Designing a minibinder against a Naumannella phosphoribohydrolase

The target is cytokinin riboside 5'-monophosphate phosphoribohydrolase from Naumannella, or possibly one domain of it.

Target sequence: MSNAAGQVRRAGSITVFAGAAAGIDDRWAKTAYELGRLIAQGPGTLVFGAGGTGLMGAVSDGALDHGGHVVGVIPESMIEKEWARPDLTELIVTDGMHERKKIMASRADGFICLPGGAGTLEELVEIWSWVNLGFLDSRIVLLDDNGFWQPLLELVQHFERSEFLGEQTRRQLLVAEDPAEALVMALG

Starting binder sequence: MTLRELLEYLVKDFRRTEKIKVFRDTNTISIAFSKDGKLTSVTVTNATPEKRKEVDEIVEEVR

Here is the predicted structure of the unmutated complex.
Amino acid sequence: MSNAAGQVRRAGSITVFAGAAAGIDDRWAKTAYELGRLIAQGPGTLVFGAGGTGLMGAVSDGALDHGGHVVGVIPESMIEKEWARPDLTELIVTDGMHERKKIMASRADGFICLPGGAGTLEELVEIWSWVNLGFLDSRIVLLDDNGFWQPLLELVQHFERSEFLGEQTRRQLLVAEDPAEALVMALG
Amino acid sequence: MTLRELLEYLVKDFRRTEKIKVFRDTNTISIAFSKDGKLTSVTVTNATPEKRKEVDEIVEEVR
């Protein structure tokens, strides 16, 4: 029922988007690892793209090291290219990218976006579009570790001021500064 | 590592000591691996008859 402090732990699943590289700032990998640990010890399940490198590797390491249920979702054609790790709790092999994204979304109680590049951004923007169109009713959190996502937030403000999106759409992107805050926001 | 190589690795790693079970649904095939009470799985979605046969051969080959 409750932990020692009387709090109820939530069983749940967080889908994480993250770069396949670690990036130039050493703290990003540390933040990713800590997020993985918190997911494992809190909601319990991490869903991600199955890759073993960079921030993807760091977040999945954090979850696996701390007893989490770690689900990787990857098209067969990408297993070799993205260095899919063979030690996951569950590996779901799809026949394409559309099915991969559908499964990652359908498994999610919430989304957290770590630093990354164009692929990470593509994943984020697609989920954001799905929430905006009403296809998903999930929380999307940017983990703005050391300001990584500020350029995107500035671009979104520009879209809003230029009247290409409204305040409601902008507010769908929640912003956290640390992994514990991000997880609380994602689970809402 | 290809899907075939990954499956061969897992089947070989688990064959000696634990159970491997194959589950088939309309469009999916799942391979569950059990070792010391821990369960892991690989699921192939939208599996064609050819893919199902490939998986069966991999599991049987390491037997």

Every structure and outcome here is a prediction, with no binding measurement behind it.

We begin by changing the binder's Tyr9 to Phe and Thr43 to Gly. This variant is predicted to bind worse, and no reliable complex emerges. Tyr9, in the first helix, had rested on the target's Pro86. Thr43, in the third strand, had made backbone hydrogen bonds to the target's Leu91 and Val93. Flexible glycine may loosen that strand pairing, though the lost tyrosine hydroxyl could also matter.

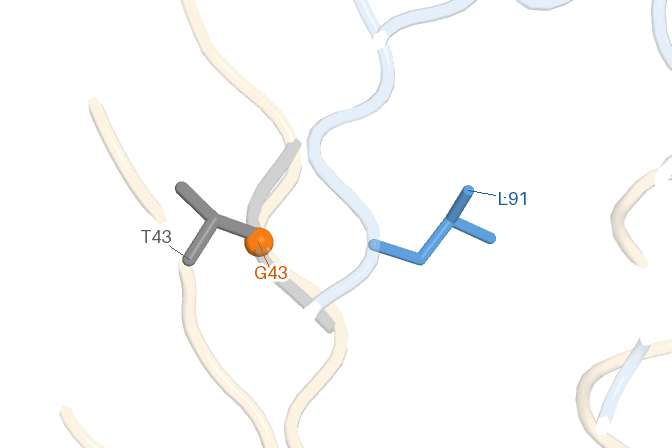
Thr43 to Gly near the target's Leu91, with the old side chain gray, the new one orange and target residues blue. Here and below, any dashes link polar atoms that lie close in one sampled model; the description keeps to bonds found in a majority of the models.

Returning to the starting design, we change Leu6 to Ile and Leu39 to His. The modelled interface improves. In the first helix, Ile6 keeps leucine's hydrophobic contacts with the target's Pro86 and Leu91, while position 39, in the third strand, still only grazes the target's Thr89. The binder's Met1 also settles against Pro86, possibly explaining the gain. This becomes the best design so far.

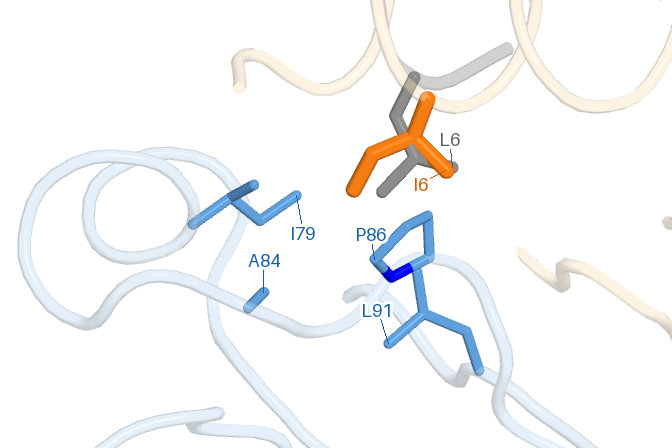
Leu6 to Ile among the target's Ile79, Ala84, Pro86 and Leu91.

Next come Thr2 to Tyr and Ser41 to Tyr, which together are expected to hurt. Near the binder's N-terminus, Tyr2 meets the target's Ile79 and hydrogen-bonds to its Glu80, while Tyr41, on the pairing strand, reaches its Glu90. But the binder's Met1 loses its hold on Glu80 and Pro86, and Leu3 leaves Ile79. The bulky rings may displace existing contacts, and we keep neither.

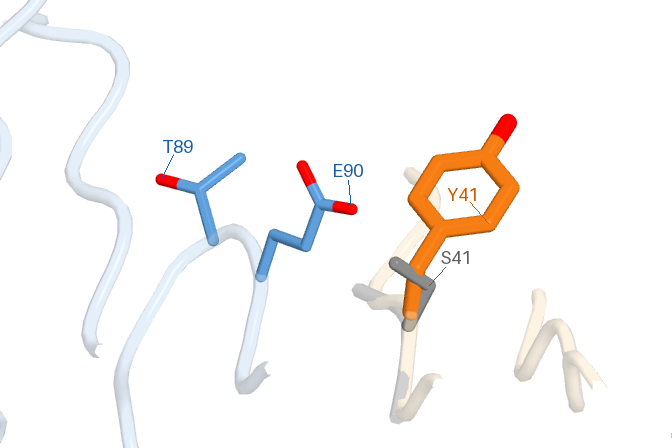
Ser41 to Tyr beside the target's Thr89 and Glu90.

With Thr40 to Gln and Asn46 to His, predicted binding is stronger. The longer Gln40 reaches from the pairing strand to hydrogen-bond with the backbone of the target's Leu88, which threonine only brushed. In the loop after the strand, asparagine lay against the target's Asp95. Histidine adds packing on Val93 and Thr94, and hydrogen bonds to Glu76 and the Asp95 backbone. Either substitution could be responsible, and both are carried forward.

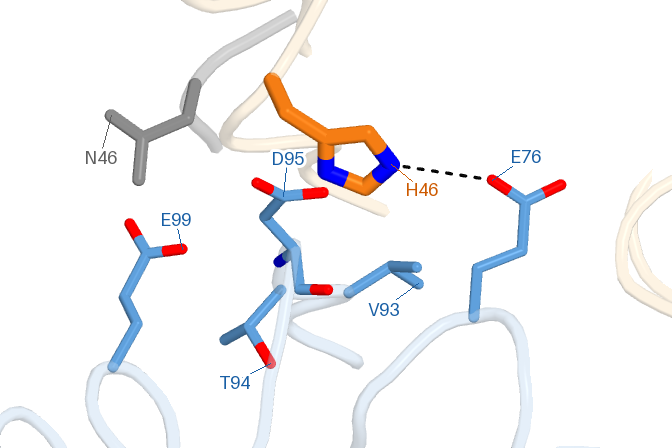
Asn46 to His with the target's Glu76, Val93, Thr94, Asp95 and Glu99.

Now take Leu3 to Glu, Ser41 to Met and Val42 to Phe. The modelled interface deteriorates sharply. Leu3, in the first helix, had nestled against the target's Glu76, Ile79 and Val93. Glutamate loses Val93 and brings a negative charge close to Glu76, a plausible source of repulsion. On the strand, Met41 gains the target's Glu90 and Phe42 gains Val93, yet the combination is discarded.

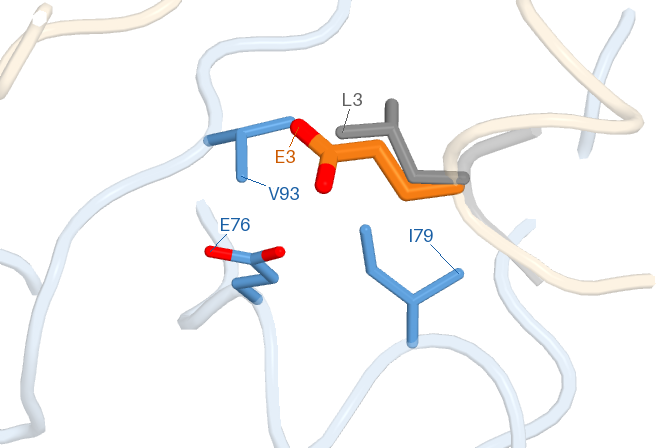
Leu3 to Glu facing the target's Glu76, Ile79 and Val93.

The next variant combines Leu3 to Glu, Thr45 to Ile and His46 to Leu. It is predicted to bind far worse, with no dependable placement on the target. Besides again charging position 3, it removes the side-chain hydrogen bonds from Thr45, on the pairing strand, to the target's Val93 and Glu99, and those from His46. We cannot apportion the blame, and we move on without it.

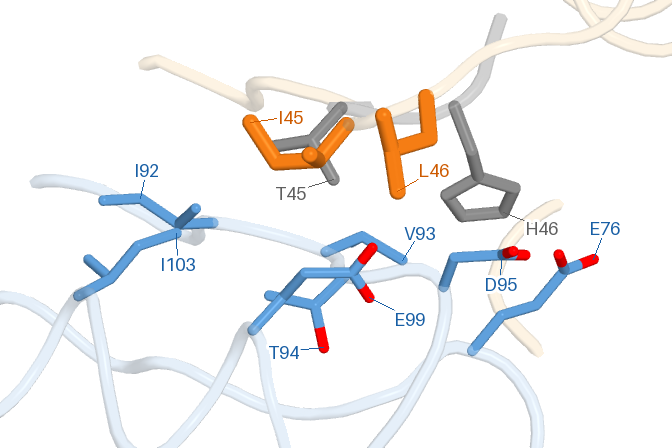
Thr45 to Ile and His46 to Leu near the target's Ile92, Val93, Asp95 and Glu99.

Leu3 to Lys with Leu10 to Asn is predicted to be strongly deleterious. No convincing complex forms, so both leucines stay. Lysine might seem to suit the target's Glu76, but it replaces a hydrophobic partner for Ile79 and Val93. Leu10 only skimmed the target's Pro86, although asparagine could weaken the first helix itself.

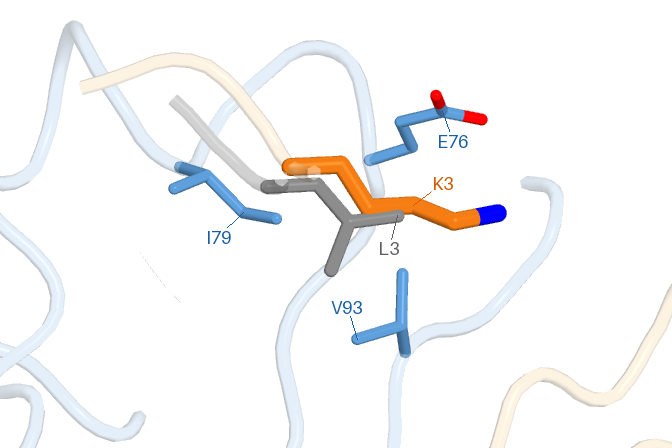
Leu3 to Lys near the target's Glu76, Ile79 and Val93.

We then try Glu18 to Gly, Ser41 to Thr and Val44 to Ile, a set that is expected to help. Loop position 18 has no lasting target contact, Thr41 preserves the backbone bonds to the target's Thr89 and Leu91, and Ile44 still hardly reaches its Val93. These contacts do not explain the gain, though threonine's beta-branched side chain may steady the strand. This is now the best design so far.

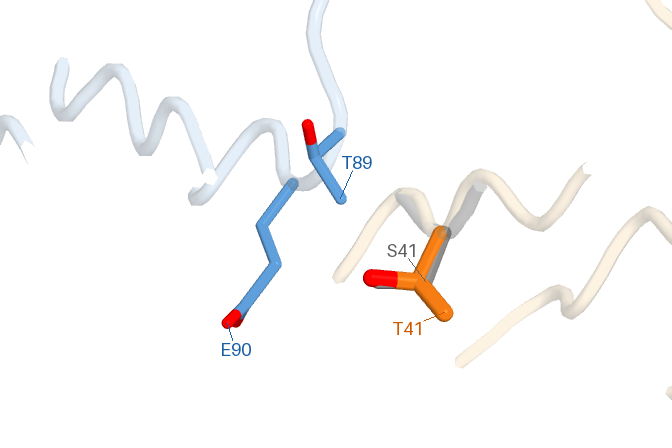
Ser41 to Thr alongside the target's Thr89 and Glu90.

Lys21 to Glu with Thr45 to Ile is predicted to be neutral. Position 21, in the first strand, makes no persistent target contact. Ile45 keeps the backbone bond to the target's Val93 but trades threonine's side-chain hydrogen bonds for packing on Ile92, while the binder's His46 gains a bond to the target's Asp95. Gains and losses may cancel, and the best design so far stands.

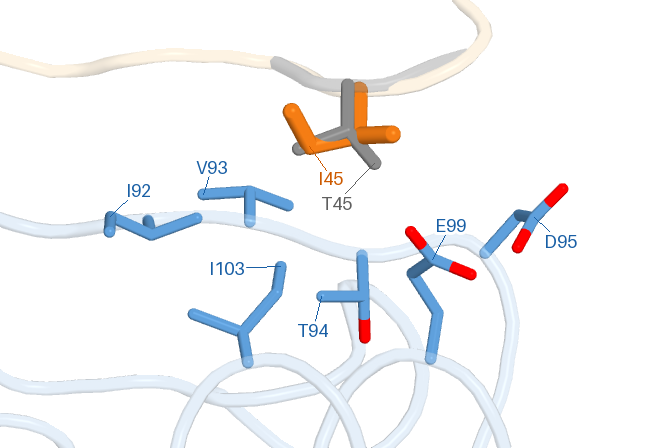
Thr45 to Ile near the target's Ile92, Val93, Glu99 and Ile103.

After Thr41 to Leu, Thr45 to Asn and His46 to Arg, predicted binding is weaker. Leu41 adds contact with the target's Glu90. Asn45 retains the hydrogen bond to Glu99 but loses the side-chain bond to Val93. Arg46 merely lies against the target's Asp95, as histidine does in the current model, with no salt bridge despite its charge. The binder's Ile6 also slips off the target's Leu91. We keep none of these.

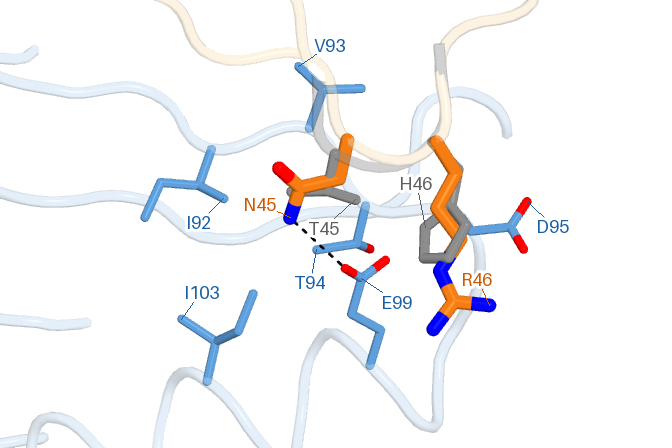
Thr45 to Asn and His46 to Arg near the target's Val93, Asp95 and Glu99.

Ile20 to Val and Glu61 to Asp leave predicted binding essentially unchanged. These conservative substitutions lie in the binder's first strand and second helix, and neither position engages the target steadily before or after. They are not retained.

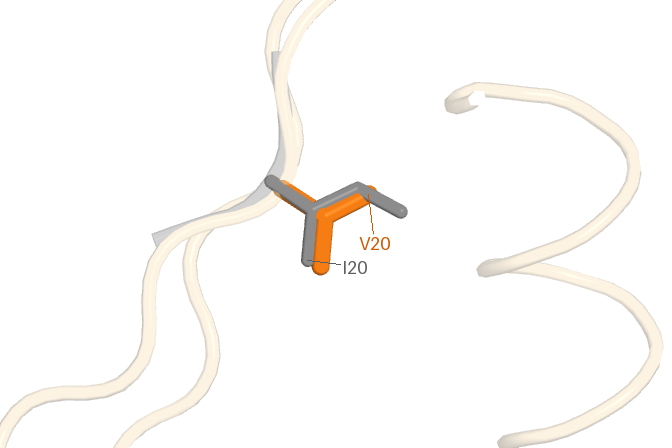
Ile20 to Val, with no target residue close enough to draw.

Consider now Gln40 to Ile, His46 to Gly and Lys51 to Glu. This variant is predicted to bind much worse, and its position on the target is unresolved. Isoleucine cannot make the hydrogen bonds that Gln40 by now forms with the target backbone at Pro86 and Leu88. Glycine gives up the side chain resting on Asp95. In the binder's second helix, the charge reversal removes Lys51's salt bridge with the target's Glu76. Any of these could contribute, and all are dropped.

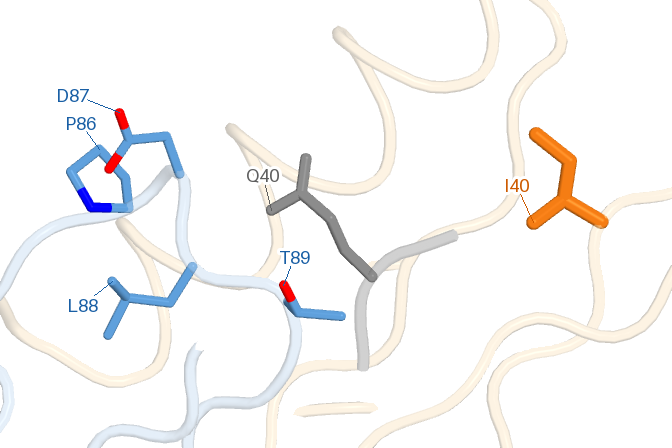
Gln40 to Ile, with the variant laid onto the earlier design's pose, near the target's Pro86, Asp87, Leu88 and Thr89.

With Thr2 to Ile and His46 to Glu, the modelled interface deteriorates. Ile2 packs on the target's Glu80, and the binder's Glu5 no longer sits near that like charge. Glu46, however, lies against the target's Asp95 and close to its Glu99. Repulsion from this acidic patch probably outweighs any benefit, and the variant is set aside.

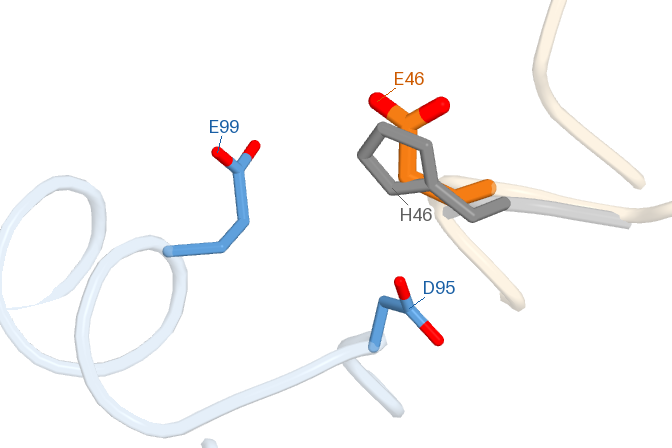
His46 to Glu beside the target's Asp95 and Glu99.

Leu10 to Arg with Gln40 to Tyr is expected to hurt. Arg10 reaches from the helix to hydrogen-bond with the target backbone at Asp87 and Leu88. Tyr40 rests on the target's Thr89 but forfeits glutamine's bonds to the same loop. The exchange may be a poor one, or arginine may suit the binder's fold less well. Neither is adopted.

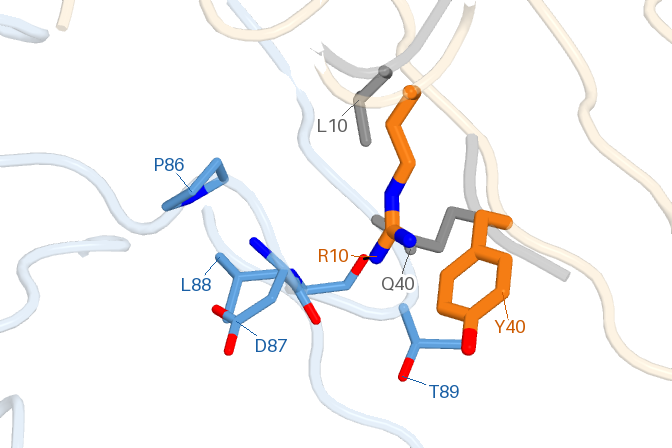
Gln40 to Tyr and Leu10 to Arg around the target's Pro86, Asp87, Leu88 and Thr89.

We now combine Lys21 to Glu, Thr45 to Ile and Ala47 to Pro. This variant is predicted to bind better, and we keep it. Ile45 gives up threonine's side-chain hydrogen bonds but nestles among the target's Ile92, Val93, Thr94, Glu99 and Ile103, while His46 bonds to the target's Asp95. The first two substitutions were neutral together, so proline makes the difference in this setting. Pro47 has no steady target contact, but it may stiffen its loop and seat Ile45 more fully.

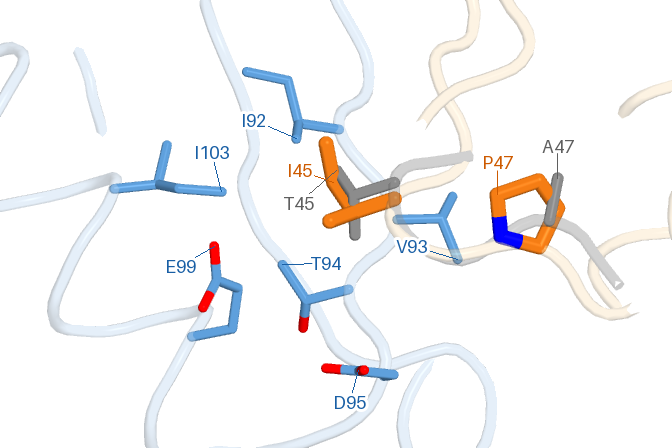
Thr45 to Ile and Ala47 to Pro near the target's Ile92, Val93, Thr94, Glu99 and Ile103.

That variant is the best overall, with a confidently modelled interface and far stronger predicted binding than the start.

Final binder sequence: MTLREILEYLVKDFRRTGKIEVFRDTNTISIAFSKDGKHQTVTIIHPTPEKRKEVDEIVEEVR

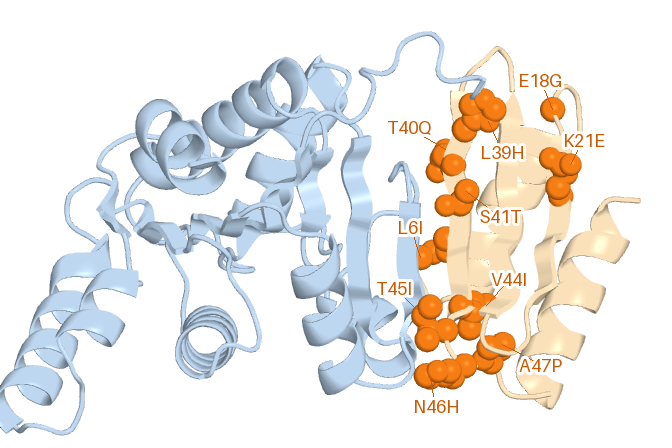
The final complex, with the target pale blue, the binder pale orange and side chains that differ from the start as orange spheres.

So what does this target want? The predictions favor a binder strand that pairs through the backbone at positions 41, 43 and 45 with the target's Thr89, Leu91 and Val93. They favor hydrophobic packing from binder Leu3, Ile6, Tyr9 and Val42 across the target's Ile79, Pro86, Leu91 and Val93. Around that core, they favor a hydrogen-bond donor such as Gln40 for the target's loop backbone, a compact Thr41, Ile45 supported by Pro47, His46 beside the target's Asp95, and a positive Lys51 opposite its Glu76.

Because the substitutions came in groups, the warnings are inferences. The predictions disfavor either charge at binder position 3, acids at 46 or 51, glycine within the pairing strand, and large side chains at 41, whose added contact with the target's Glu90 never accompanies a predicted gain.